# Mutations at the interface between a minibinder and an antibiotic biosynthesis monooxygenase

The binder covered a largely helical surface of an antibiotic biosynthesis monooxygenase from Eubacteriales, reaching across a loop to a neighboring strand. The surface combined a hydrophobic patch with a stretch of small residues and several polar side chains.

Target sequence: MKAITFGILESKDGSEEALIKLIHEHMDAVKQQPGLKEGYVARAKGSPNKFLVASVWENEEAQQAAMVKLSGEPGAARNFLEMMQVLKGQPDFGNYLVESISKTPSE

Starting minibinder, 93 residues: SLEDLSDEEKVAHLVYVVYVVYYNYGGTDPEEAKKRLESLLGNSPHLKEVLEYLKNNVSPETLDKFYDQFAEYLSPEIIELVDFVKDMIKQGQ

Here is the predicted structure of the unmutated complex.
């Protein structure tokens, strides 16, 4: 059963480029982890300070192992601290278990 | 390594670990999350080293000061877990 890590992050005014840089640095580490299927970084339409970040994992075990491993690395600590300094407020994070997948019928 | 992180970065590291445990294991069960935290902190050589460093080298007042900067970014459930780790550090001083 696939798993999704999902976050909505909003920067302080004027810090949007600093935030997306930190998001990309985080995703650079995430993409090295076993079991990642795909990752997304998206900017909200009409809100240049707001970003959607998502990662799709082959299963919950891969998602948990990756997050635990990354949490133990010093680079993640610096990234997290720097991110908190540019965020406008509390980010909206969650982990989800995929209940269903819908694909184009022509596949 | 431990020498590559400032004292503030070491505290941030523990806050990040709490965040990860909450979202991956506990969600709504703080007692389960506390058990997972104890296990992770006890079984990771790097995180054990960070925890022991903070116990021996950072006053309770300075520790509180570093943790307070994260308060606006944390939900009440995560703050409870942060307090659990903070208490573990203070008990060692």
């Amino acid at each position: 059963m696939k798993a999704i890590t999902f976050g909505i992050l909003e920067s302080k005014d004027g810090s949007e480029e600093a935030l997306i840089k930190l998001i990309h640095e985080h995703m650079d580490a995430v993409k090295q982890q076993p079991g990642l299927k795909e990752g997304y970084v998206a900017r909200a339409k009409g809100s240049p300070n707001k970003f959607l970040v998502a990662s799709v994992w082959e299963n919950e075990e891969a998602q948990q192992a990756a997050m635990v491993k990354l949490s133990g690395e010093p680079g993640a600590a610096r990234n997290f601290l720097e991110m908190m300094q540019v965020l406008k407020g509390q980010p909206d994070f969650g982990n989800y278990l995929v209940e269903s997948i819908s694909k184009t019928p022509s596949e | 390594s431990l020498e590559d992180l400032s004292d503030e970065e070491k505290v941030a590291h523990l806050v990040y670990v709490v965040y990860v445990v909450y979202y991956n294991y506990g969600g709504t069960d703080p007692e389960e999350a506390k058990k997972r935290l104890e296990s992770l902190l006890g079984n990771s050589p790097h995180l054990k080293e960070v925890l022991e460093y903070l116990k021996n080298n950072v006053s309770p007042e300075t520790l509180d000061k570093f943790y307070d900067q994260f308060a606006e970014y944390l939900s009440p459930e995560i703050i409870e877990l942060v307090d659990f780790v903070k208490d573990m550090i203070k008990q060692g001083q």

Binder helix 1 supplied most of the initial interface, lying across target Q64, S71, R78, F80 and F93, while helix 4 lay near target M84. All structures and changes in binding were computed, and none was tested experimentally. Each design was made from, and compared with, the baseline, the best binder up to that point.

## 1. E72A

Binder E72, in helix 4, only grazed target K88 and Q90. Substituting alanine left predicted affinity essentially unchanged. A72 made no stable target contact, suggesting that the glutamate had contributed little.

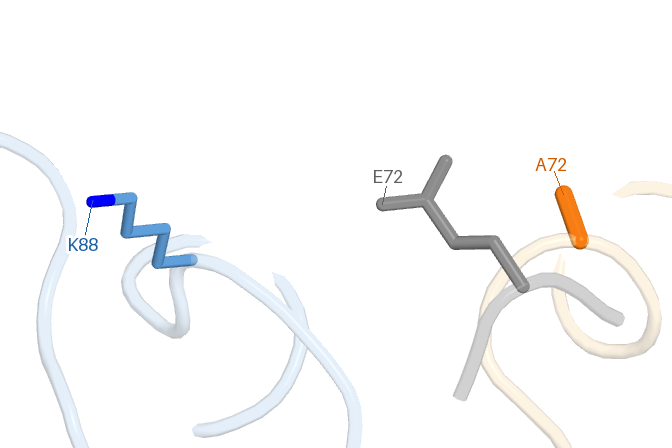
E72A beside target K88, with the old side chain in gray, the new one in orange and the target in blue. The close-ups each come from a single predicted structure, whose polar contacts are dashed; the description keeps to bonds found in a majority of the models.

## 2. E9V

In helix 1, binder E9 lay against target R78 and formed a salt bridge with it. Predicted affinity was about the same with valine. V9 only brushed target A77, R78 and L81, and binder D4 and L5 also lost their contacts with the arginine. The salt bridge may have barely repaid the cost of desolvating its charges.

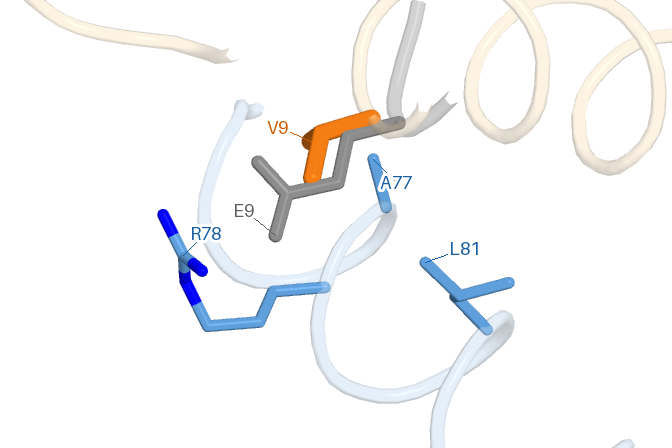
E9V with target A77, R78 and L81.

## 3. Y25N

Binder Y25, at the end of helix 1, rested on target Q64 and V68. Asparagine made no appreciable difference to predicted affinity. N25 had no persistent target contact, so the ring's packing appeared dispensable.

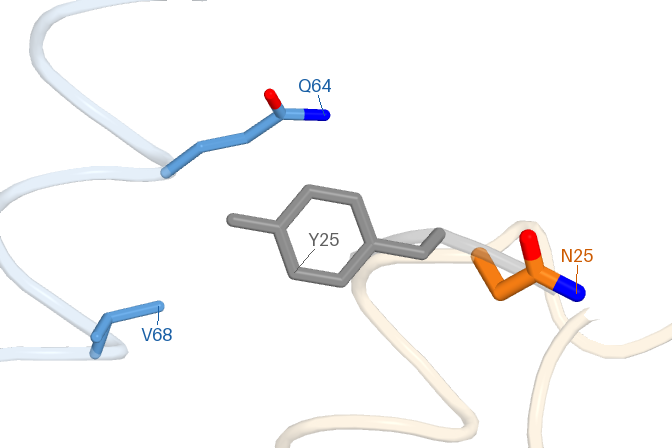
Y25N with target Q64 and V68.

## 4. N24T

Binder N24, in helix 1, packed against target Q64, made a backbone hydrogen bond with it and also hydrogen-bonded to target N95. Threonine gave higher predicted affinity, and N24T entered the baseline. T24 kept the packing but neither hydrogen bond. The contacts did not explain the gain, although a compact, less polar side chain may have been easier to bury.

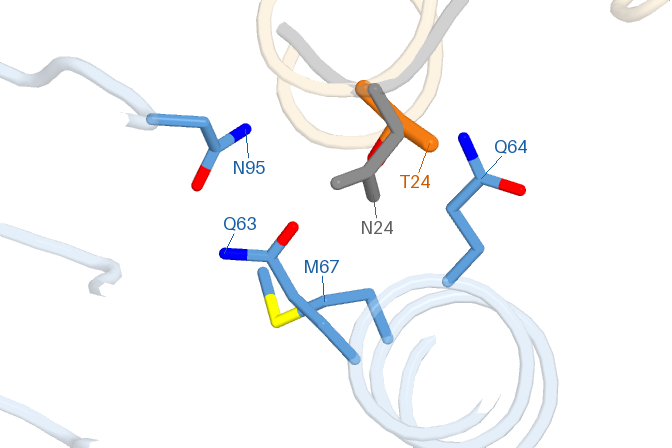
N24T with target Q63, Q64, M67 and N95.

## 5. L5Q/Y16F

Binder L5, in the N-terminal loop, touched target R78, while Y16 in helix 1 sat against target S71, A76 and F80. Predicted affinity was higher for the pair, and both mutations were carried forward. Q5 lay against target P74, and F16 kept the tyrosine's partners while adding target A77. Removing the hydroxyl plausibly suited this mostly nonpolar site, but neither mutation was tested alone.

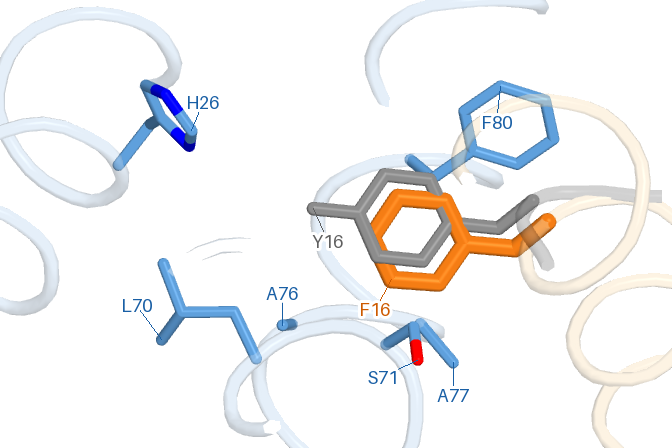
Y16F with target H26, L70, S71, A76, A77 and F80.

## 6. F16A/H46R

Binder F16 contacted target S71, A76, A77 and F80, whereas loop residue H46 scarcely reached target G72. This design had far lower predicted affinity. A16 retained only target F80, and R46 skimmed target G72 and P74. The space vacated by the ring was a likely cause, though the arginine could have contributed.

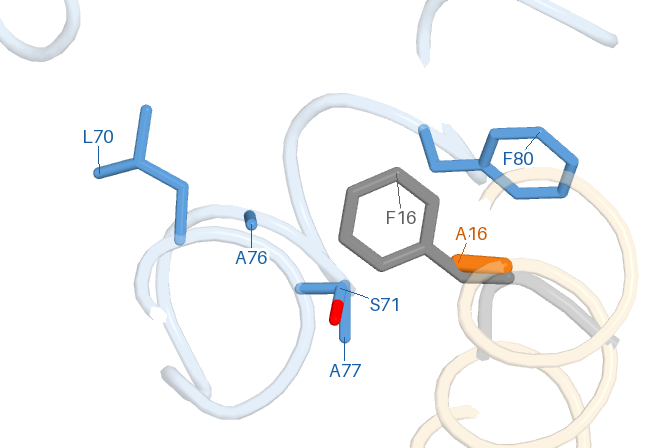
F16A with target L70, S71, A76, A77 and F80.

## 7. Y19F

The ring of binder Y19, in helix 1, met target F80 and F93. Predicted affinity held steady with phenylalanine. F19 kept both aromatic partners, implying that the hydroxyl mattered little.

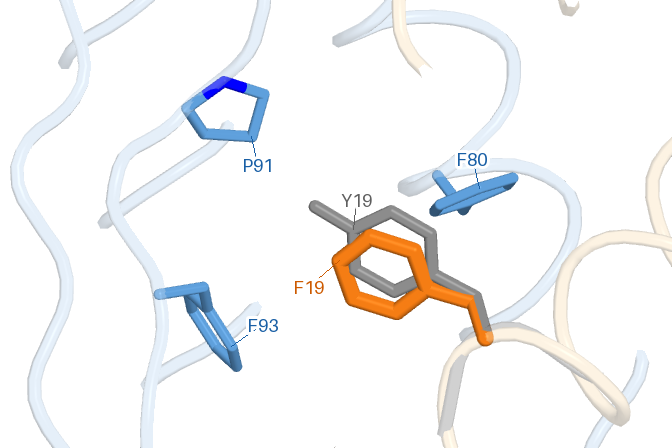
Y19F with target F80, P91 and F93.

## 8. Y73T

Binder Y73, in helix 4, packed against target M84, L87 and G89 and hydrogen-bonded to the L87 backbone. With threonine, predicted affinity stayed near the baseline. T73 made only glancing contact with target M84, Q90 and P91, so the tyrosine's interactions apparently brought little net benefit.

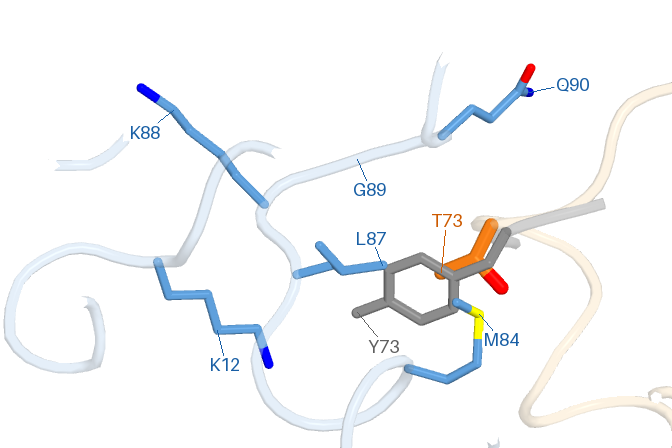
Y73T with target K12, M84, L87, K88, G89 and Q90.

## 9. S75A

Binder S75, in the loop after helix 4, lightly touched target Q90. The mutation had little effect on predicted affinity. A75 made the same faint contact, as might be expected at a peripheral position.

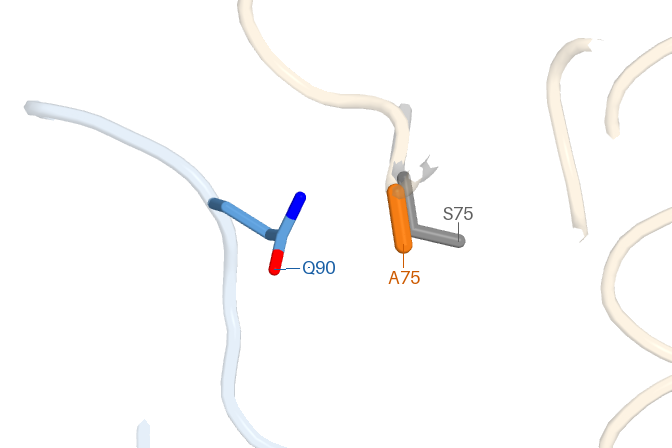
S75A with target Q90.

## 10. V15N

In helix 1, binder V15 sat against target F80. Predicted affinity was lower with asparagine. N15 hardly reached that ring, and binder Y19 and L40 lost contact with target F93 and V68, respectively. A polar amide was probably a poor substitute for valine's methyl groups beside the hydrophobic patch.

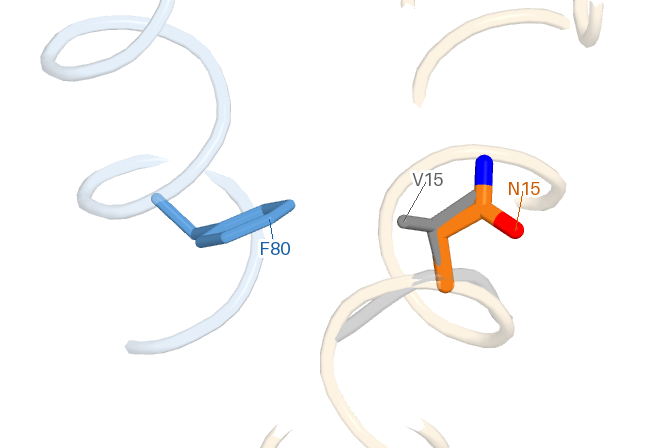
V15N with target F80.

## 11. Y25L

In the baseline, binder Y25 leaned on target Q64. Leucine gave comparable predicted affinity. L25 contacted target Q64 and V68, while a backbone hydrogen bond to target N95 passed from binder Y23 to T24. Together with Y25N, this pointed to a tolerant position.

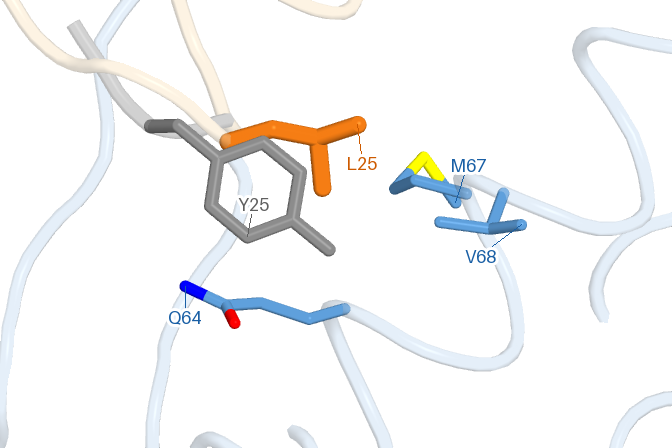
Y25L with target Q64, M67 and V68.

## 12. Y73H

Binder Y73 still lay across target M84, L87 and G89, hydrogen-bonded to the L87 backbone. Histidine yielded higher predicted affinity and joined the baseline. H73 packed against target M84 and hydrogen-bonded to the backbones of M84 and G89. Because threonine had been neutral, the gain probably reflected well-placed ring nitrogens more than smaller size.

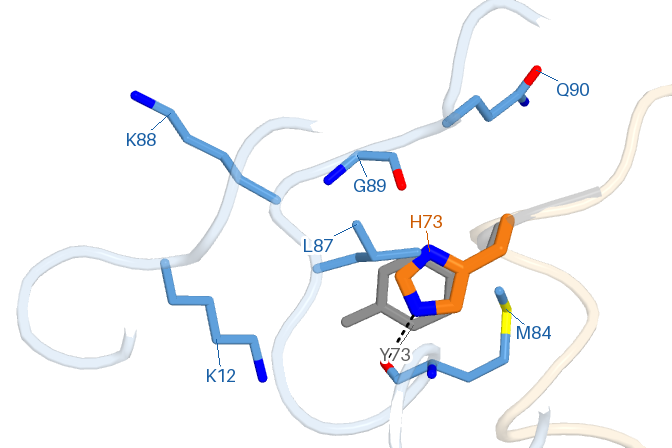
Y73H with target K12, M84, L87, K88, G89 and Q90.

## 13. H46F/L74M

Both mutations fell in binder loops, where H46 now rested on target K69 and L74 grazed target Q90. Together they gave lower predicted affinity. F46 lay against target P74 instead, M74 made a backbone hydrogen bond with target Q90, and binder T24 lost contact with target M67. This design alone could not assign the decline to either mutation.

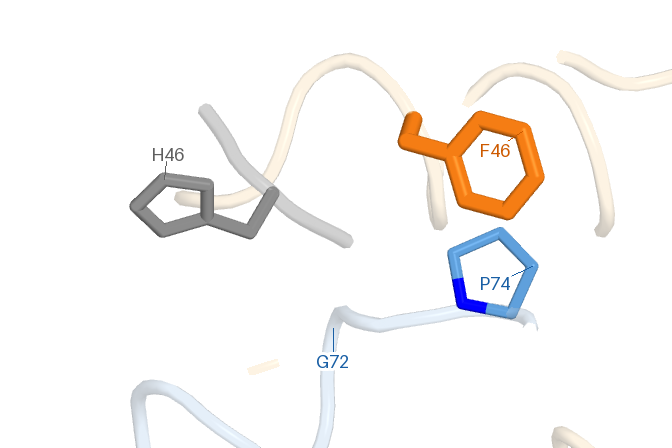
H46F with target G72 and P74, with the previous binder superimposed on the new pose.

## 14. Q5W

Binder Q5 contacted target P74 from the N-terminal loop. Predicted affinity was far lower with tryptophan. W5 nevertheless spread over target P74, A77 and R78, while binder L40 lost contact with target V68. The bulky ring may have disturbed the binder's seating, but the contacts did not account for so large a drop.

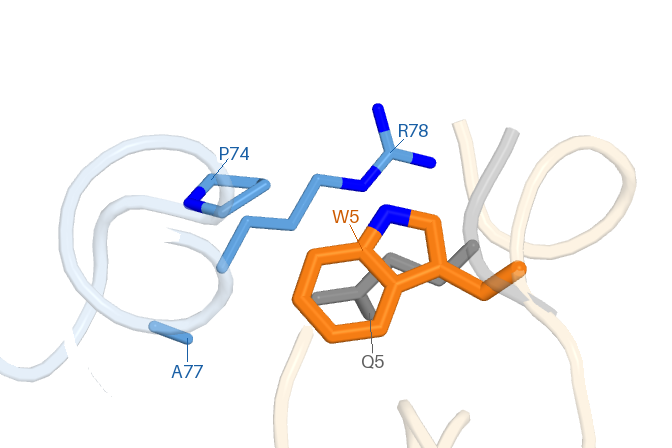
Q5W with target P74, A77 and R78.

## 15. H46F

Binder H46, which lay against target K69, was mutated on its own. The result was lower predicted affinity. F46 again settled on target P74, showing that this mutation sufficed for a decline without L74M. The loop may have been better served by a smaller, polar ring near the lysine.

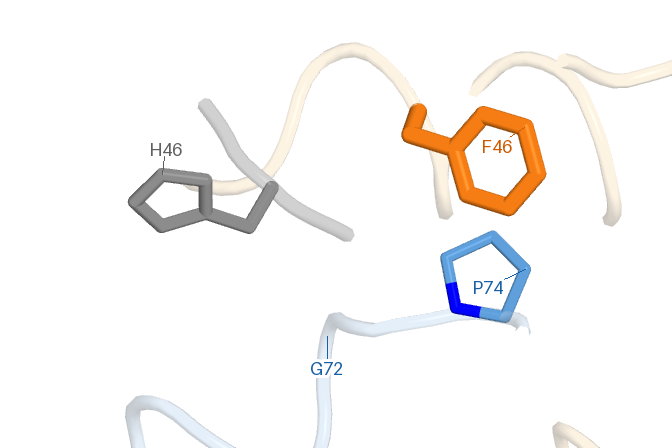
H46F with target G72 and P74, with the previous binder overlaid on the new pose.

## 16. Y19I

Binder Y19 bridged target F80 and F93. With isoleucine, predicted affinity was lower. I19 reached only F80, and binder T24 and Y25 lost contact with target M67 and Q64, respectively. Since phenylalanine had been tolerated, spanning the two target rings seemed to require the reach of an aromatic side chain.

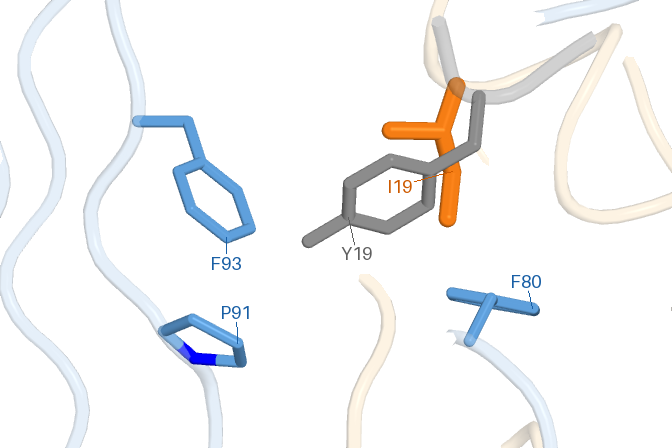
Y19I with target F80, P91 and F93.

## 17. S44K/H46F

Within one binder loop, S44 brushed target V68 and H46 rested on target K69. The double mutant had lower predicted affinity. K44 only skimmed target V68 and K69, and F46 once more lay on target P74, which binder Q5 no longer contacted. Binder F16 also lost target A77. The lysine apparently did too little to offset H46F.

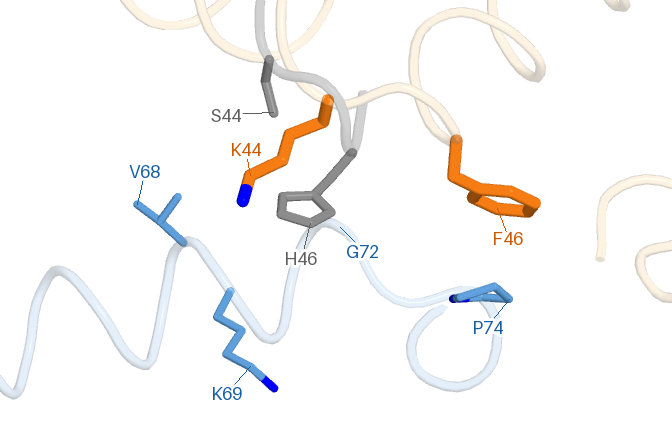
S44K/H46F with target V68, K69, G72 and P74, with the previous binder superimposed on the new pose.

## The final binder and what the predictions favored

Design 12, carrying L5Q/Y16F/N24T/Y73H, was the best overall. Its predicted affinity was far higher than that of the starting binder, and its interface was modeled with confidence.

Final sequence: SLEDQSDEEKVAHLVFVVYVVYYTYGGTDPEEAKKRLESLLGNSPHLKEVLEYLKNNVSPETLDKFYDQFAEHLSPEIIELVDFVKDMIKQGQ

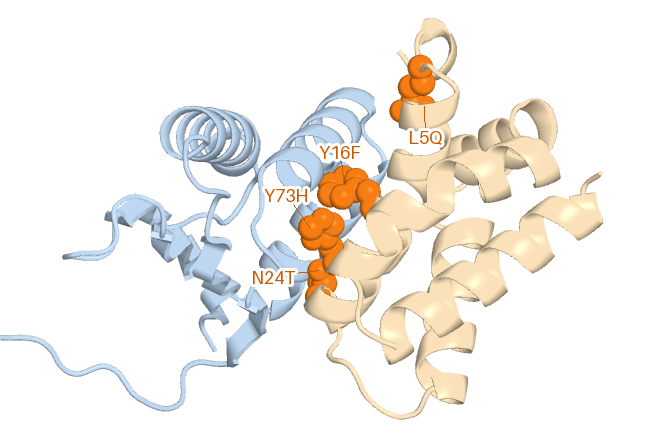
The final complex, with the target in pale blue, the binder in pale orange and the side chains that differ from the start as orange spheres.

The predictions favored a nonpolar face on binder helix 1 around target F80: valine at position 15, an aromatic ring at 19 that also reached target F93, and probably phenylalanine at 16, although that position was changed only in double mutants. Around this core they favored compact polar residues, with threonine at 24 against target Q64 and M67, histidine at 73 bonded to the backbone of target M84 and G89, and histidine over phenylalanine at 46. Binder positions 9, 25, 72 and 75 tolerated the substitutions tried.

The changes to avoid were a polar amide at binder position 15, loss of the ring at 19 and probably at 16, and bulky hydrophobic rings in the loops at 5 and 46. In these models, extra contact at the rim was no substitute for keeping the target's hydrophobic patch covered.